A minibinder against an LpdD-like chaperone-like domain, residue by residue

Target, an LpdD-like chaperone-like domain-containing protein from Erysipelotrichales: MNDTERRCYMRKIHVKRRMQYMGDDIVILLTGGVSHIGTHVTAIPYEKDGSWHVTLQTWNMISHRDDILAIPYARELALLTHHSVVCVCGVHLDDITREEIEYISAWCEKDRKHMREEYQNERAL
Starting binder, a 65-residue minibinder: DVFDKYTLEFTPDISDKGIKITVKVEDENGEEFEATVFQEDAKDEDDLANVFQQLIAMLKFHLGI

Everything reported here, structures and binding effects alike, was computed, not measured. Whether any of these designs binds in reality is unknown.

The site on the target was built mainly from strands. One stretch, H53 to M61, ran on into the loop residue I62, and H40, Y46 and K48 lay on neighbouring strands. R65 (loop), D67 and R75 (both helical) added charge around it. The binder laid its third strand along this stretch, with backbone hydrogen bonds from binder positions 32, 34, 36, 38 and 40 to target I62, N60, T58, L56 and V54. Between these positions, binder F33 and A35 sat against target W59. The binder's helix added Q54, M58, L59 and H62, which met target Q57, W59 and H40. At the strand's end, binder E40 formed a salt bridge with target R75, and D41, in the loop that follows, formed one with target K48.

1. The first candidate carried E32D/E40L, and the pair is likely a severe setback, with predicted binding far worse than the reference. Both positions are on the binder's third strand. E32 had shared a backbone hydrogen bond with target I62, and D32 lost it. E40 had bridged to target R75 and hydrogen-bonded to the backbone of V54 through its side chain; L40 kept only the backbone bonds and lay against V54, L56 and R75. Leucine cannot replace a negative charge beside an arginine, which probably contributed, though the two substitutions were not separated. The reference stayed as it was.

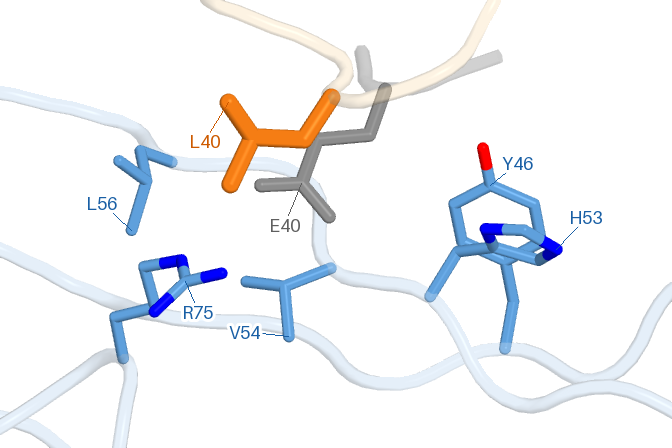
Close-up of E40L, with the old side chain in gray, the new one in orange and target residues Y46, H53, V54, L56 and R75 in blue. Each close-up shows one of several predicted models, with close polar atoms joined by dashes; a bond that most other predictions lack is treated as absent in the text.

2. Introduced into the binder, E34Q gave a predicted affinity that was conserved, so the reference was unchanged. E34, mid-strand, paired with target N60 through the backbone, touched I62, and formed a salt bridge with R65 while sitting close to the like-charged D67. Q34 kept the backbone bond and the I62 contact but gave up the salt bridge. Removing the charge also removed the clash with D67, so loss and relief may have roughly cancelled.

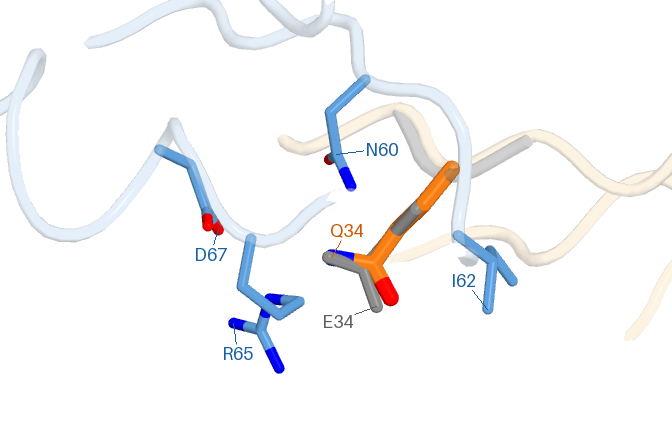
Close-up of E34Q, with target residues N60, I62, R65 and D67.

3. Q39K/H62N yielded a binder that, compared to the reference, was predicted to grip the target more firmly, and both substitutions were carried forward. On the third strand, Q39 had touched target Y46 and T55; K39 kept Y46 only. On the helix, H62 had hydrogen-bonded to target H40 and rested on H40 and W59; N62 kept the hydrogen bond and the W59 contact. Asparagine is smaller but still polar, which fits the bond's survival. Binder M58 also gained a contact with target T58. The contacts do not show which substitution brought the gain.

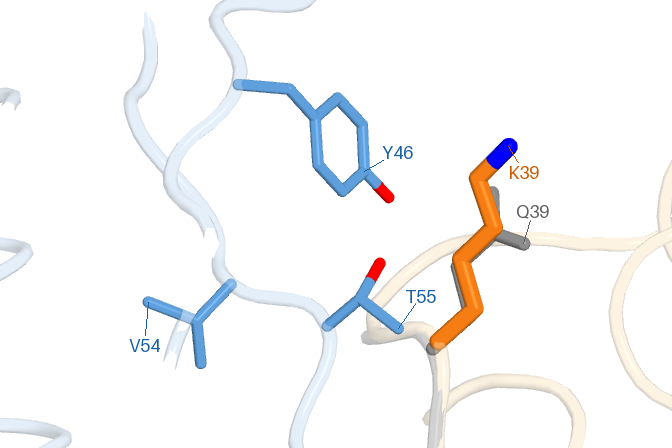
Close-up of Q39K, with target residues Y46, V54 and T55.

4. The complex between the target and the F38Y variant was predicted to bind as tightly as the reference, which was retained. F38 paired with target L56 through the backbone and lay against its side chain, and Y38 did both as well. Tyrosine is still a large aromatic, and its added hydroxyl found no new partner on the target, so a neutral result seems reasonable.

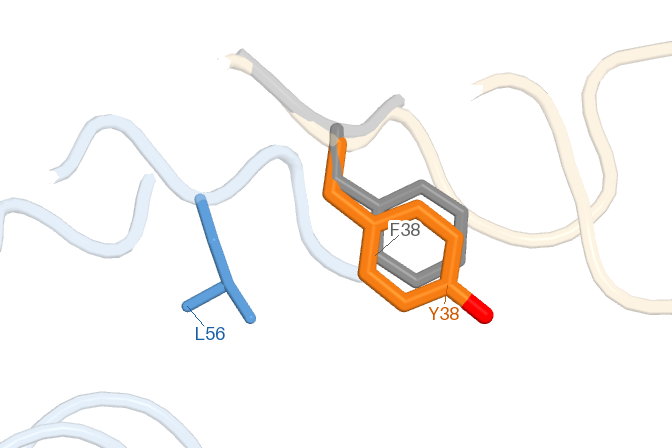
Close-up of F38Y, with target residue L56.

5. The next candidate, E31S/A35Q, was flagged for a possible affinity loss, predicted as plain rather than drastic, and was not adopted. Binder E31 had only grazed target M61 and S63, and S31 held no lasting contact. A35 had sat snugly against target W59, whereas Q35 made only slight contact with T58 and W59. Nearby, F33 lost M61, M58 lost T58 and L59 lost W59. A longer, polar side chain probably suits the space beside a tryptophan poorly, but the pair was tested only together.

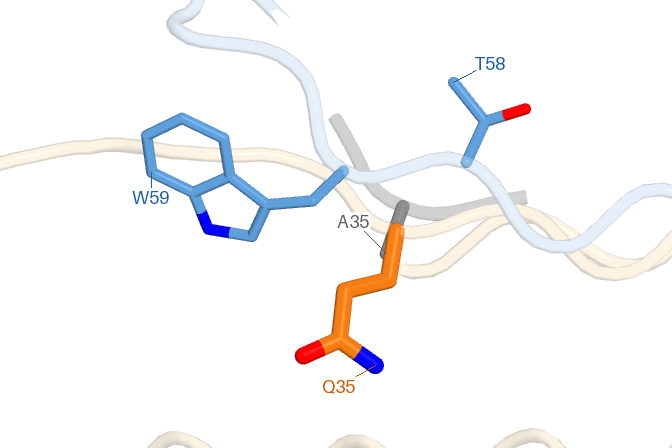
Close-up of A35Q, with target residues T58 and W59.

6. The M58L variant was thought to leave this binder better able to bind the target, and this predicted gain made it the new reference. M58, on the helix, had touched target Q57 and T58; L58 touched Q57 alone. The contacts therefore do not explain the improvement. Leucine is as greasy as methionine but less flexible, so it may lose less freedom on binding.

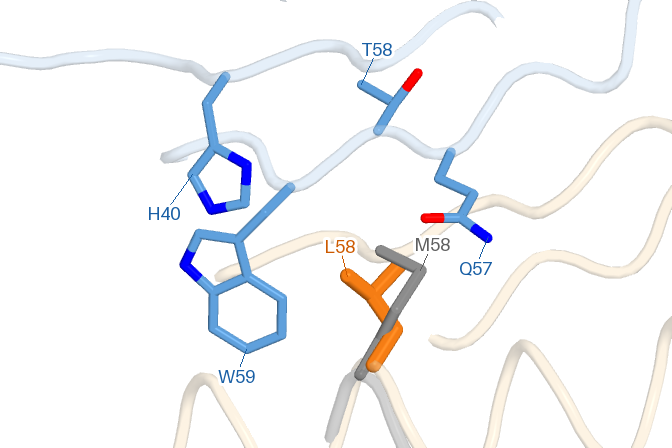
Close-up of M58L, with target residues H40, Q57, T58 and W59.

7. A35T/Q54W is likely a large setback, predicted far worse than the reference, and was set aside. T35 still lay against target W59, so the contact list shows no damage there. On the helix, Q54 had hydrogen-bonded to target Q57, and W54 merely rested against that residue. Swapping a polar partner for a bulky aromatic may have cost more than it returned, but the share owed to each substitution is unknown.

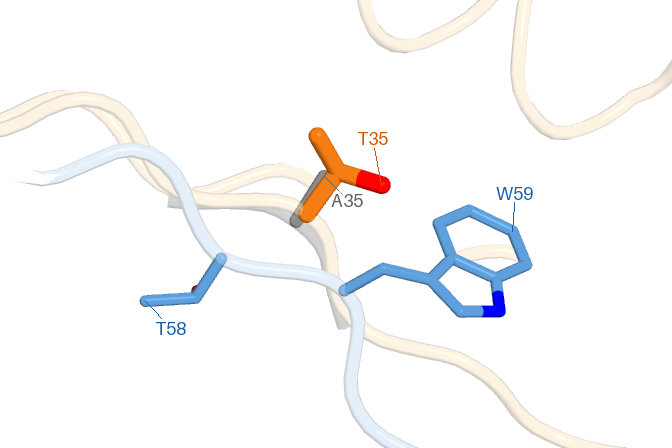
Close-up of A35T, with target residues T58 and W59.

8. Introduced into the binder, K24R gave a predicted affinity that was conserved, and the reference stayed in place. K24, on the second strand, lay against target I62 at the edge of the interface; R24 only brushed it. Both side chains are long and positively charged, and the contact was modest to begin with, which probably explains why little changed.

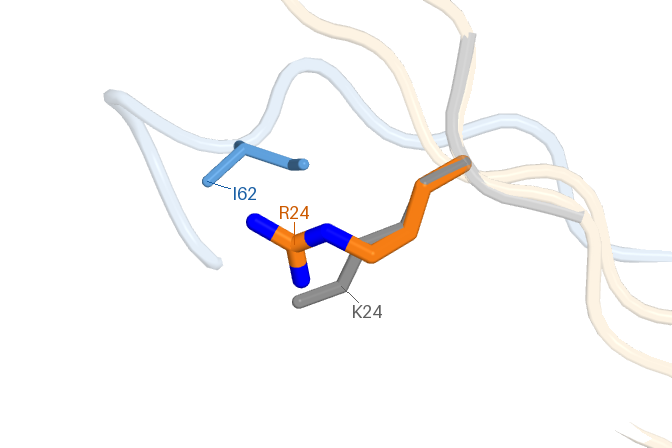
Close-up of K24R, with target residue I62.

9. E32K/T36I/D41A yielded a binder that, compared to the reference, was predicted to grip the target more firmly, and all three substitutions were carried forward. K32 kept both the backbone bond and the side-chain contact with target I62. I36 kept the backbone bond with T58. A41 lost the salt bridge to target K48 but retained its backbone hydrogen bond to that residue and its contact with H53. Binder K39 regained T55. The salt bridge was evidently dispensable in this combination, perhaps because the backbone bond remained, but no single substitution can claim the gain.

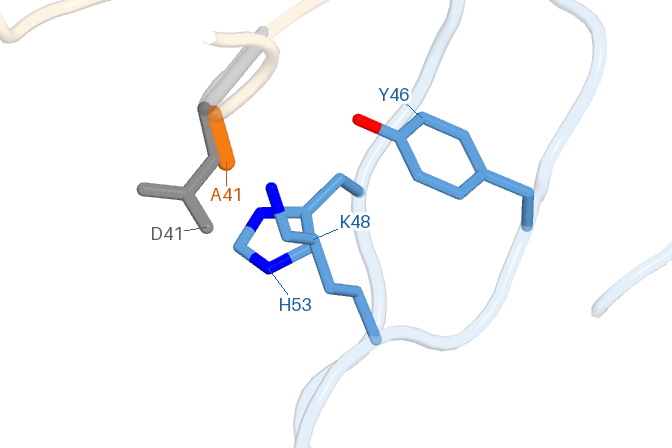
Close-up of D41A, with target residues Y46, K48 and H53.

10. The complex between the target and the E34K/K43P variant was predicted to bind less tightly than the reference, which was kept. In that reference, E34 had a further hydrogen bond to target N60 besides the backbone one. K34 lost it, along with the salt bridge to R65, and kept the backbone bond and I62. In the loop, position 43 only skimmed K48 before and after, while the backbone bond to K48 moved from A41 to A42. L58 also lost Q57. Placing a positive charge near target R65 is a plausible cause, though K43P may have contributed.

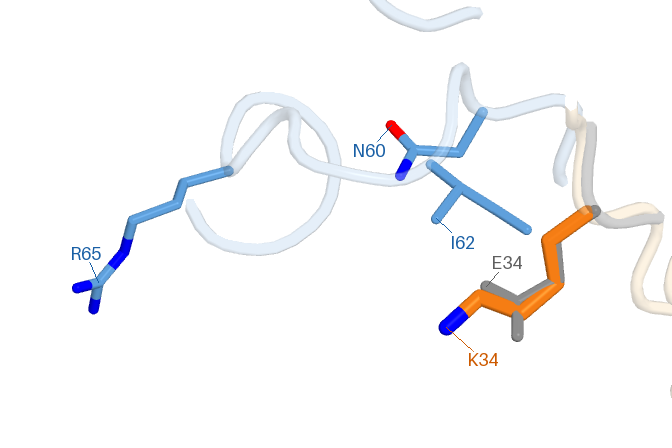
Close-up of E34K, with target residues N60, I62 and R65.

11. F52M was flagged as a possible no-op for affinity, with predicted binding about equal to the reference, which did not change. Position 52 is on the helix, but neither F52 nor M52 held a steady contact with the target. One hydrophobic side chain replaced another away from the interface, so little effect would be expected.

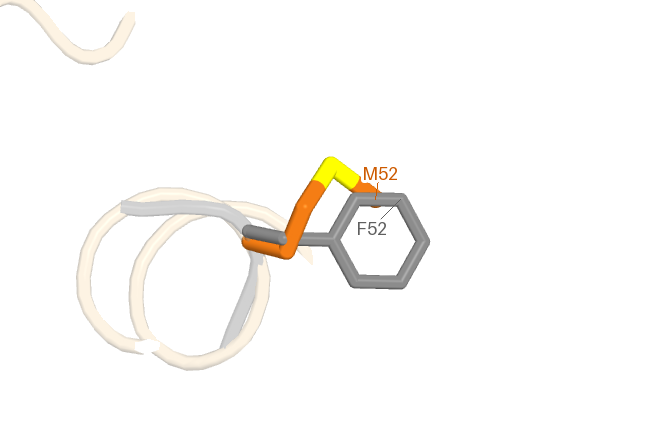
Close-up of F52M, where no target residue is close enough to be drawn.

12. The I36T/A41N/N62T variant was thought to leave this binder far less able to bind the target, and the reference was retained on that prediction. T36 kept its backbone bond with target T58. N41 gained a hydrogen bond to H53 but lost the backbone one to K48. T62 still touched W59 but lost the hydrogen bond to H40. The two lost polar links probably mattered, although the three substitutions cannot be ranked.

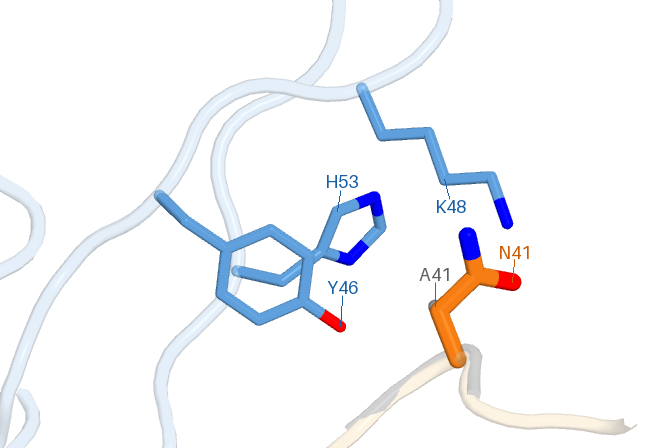
Close-up of A41N, with target residues Y46, K48 and H53.

13. E40R is likely a severe setback, predicted far worse than the reference, and was not adopted. It was tested alone, so the result belongs to this position. R40 kept the backbone bonds to target Y46 and V54 but lost the side-chain contact with V54 and the salt bridge with R75. A new salt bridge between binder D47 and target K48 did not compensate. An arginine facing an arginine probably repels where glutamate had attracted.

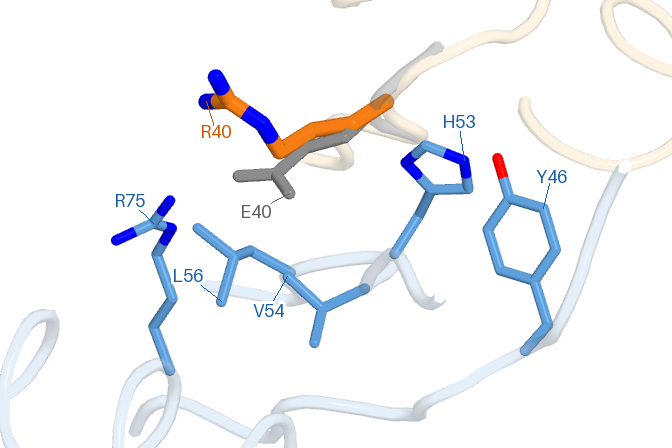
Close-up of E40R, with target residues Y46, H53, V54, L56 and R75.

14. Introduced into the binder, F38W/K39R/A41L gave a predicted affinity that was badly compromised, and the reference stood. W38 kept both contacts with target L56, and R39 kept Y46 and T55 while adding a hydrogen bond to T55. L41 still touched H53 but lost the backbone bond to K48. That loss is the only one visible, and a bulkier side chain at 41 may have caused it; the other two substitutions could still have done harm.

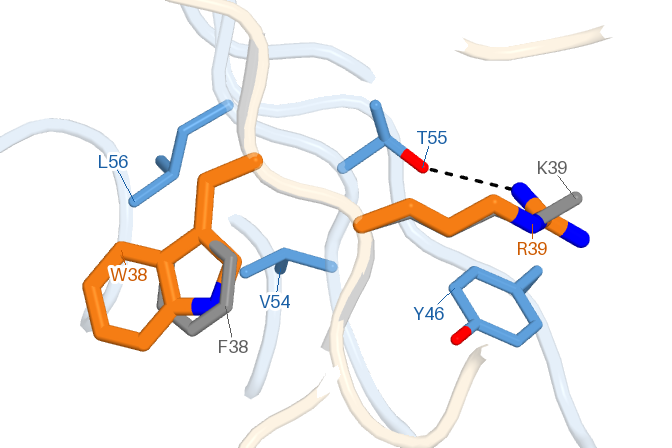
Close-up of K39R and F38W, with target residues Y46, V54, T55 and L56.

15. K32R/E34L yielded a binder that, compared to the reference, was predicted to grip the target less firmly, so it was dropped. R32 kept everything K32 had at target I62. L34 kept the backbone bond with N60 and the I62 contact but lost the extra hydrogen bond to N60 and the salt bridge with R65. Binder D47 gained a salt bridge with K48. A greasy side chain cannot serve those polar neighbours, which probably accounts for much of the loss.

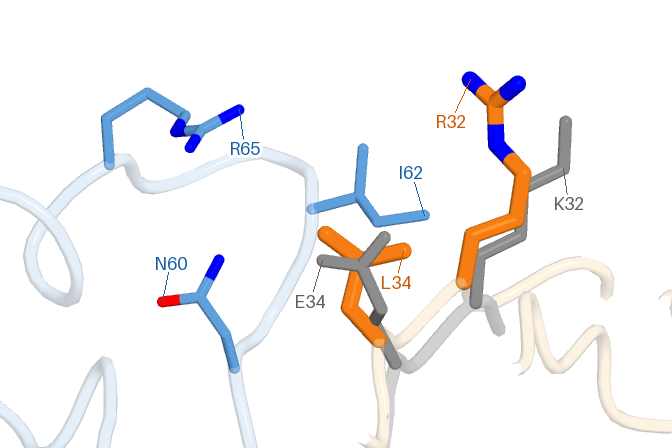
Close-up of E34L and K32R, with target residues N60, I62 and R65.

16. The complex between the target and the F38L variant was predicted to bind as tightly as the reference, which was left unchanged. L38 kept the backbone bond and side-chain contact with target L56, while neighbouring K39 lost T55. Leucine against leucine is still a hydrophobic match, which probably suffices here.

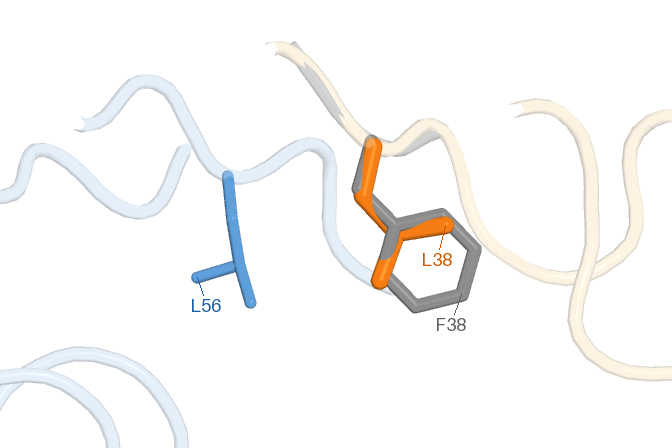
Close-up of F38L, with target residue L56.

The overall best was therefore the design that carried Q39K, H62N, M58L, E32K, T36I and D41A, predicted to bind far better than the start.

Final binder: DVFDKYTLEFTPDISDKGIKITVKVEDENGEKFEAIVFKEAAKDEDDLANVFQQLIALLKFNLGI

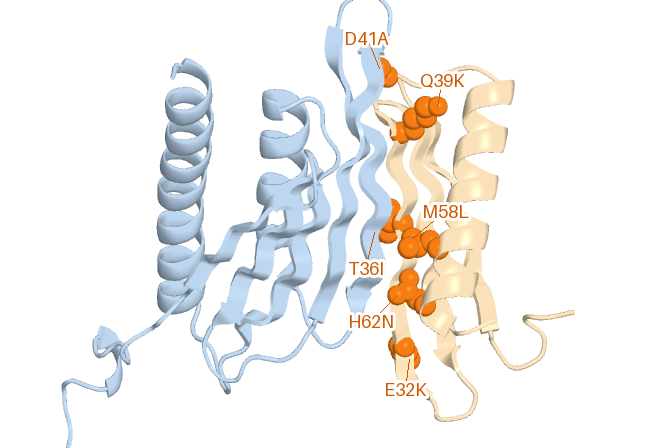
The whole final complex, with the target in pale blue, the binder in pale orange and the side chains that differ from the start as orange spheres.

What this target wants, as far as the predictions go, is a strand laid along V54 to I62 with its backbone bonds intact, and a helix covering Q57, W59 and H40.

Position 40 carries the clearest lesson. The predictions favor a glutamate there, facing target R75; arginine alone was far worse, and leucine was far worse in company with E32D. Position 34 favors a polar side chain near N60 and R65. Glutamate and glutamine came out level, while lysine and leucine each appeared in weaker pairs. Position 38 needs only something hydrophobic against L56: phenylalanine, tyrosine and leucine were equivalent, and tryptophan was tried only within a poor trio.

Beside W59, alanine at 35 is the safe choice, since glutamine and threonine both appeared in losing pairs. At 41, small alanine is favored, with the backbone bond to K48 preserved; asparagine and leucine both lost that bond in combinations that fared far worse. On the helix, leucine at 58 is favored on its own evidence. Asparagine at 62 and glutamine at 54, with their hydrogen bonds to H40 and Q57, are reasonable to keep, though their value was never isolated. The same caution applies to lysine at 32 and 39 and isoleucine at 36, which arrived in winning groups. Positions 24 and 52 tolerated similar replacements and offer little leverage.

The main things to avoid are positive charge facing R75, loss of polarity near R65, and bulk or polarity pushed against W59.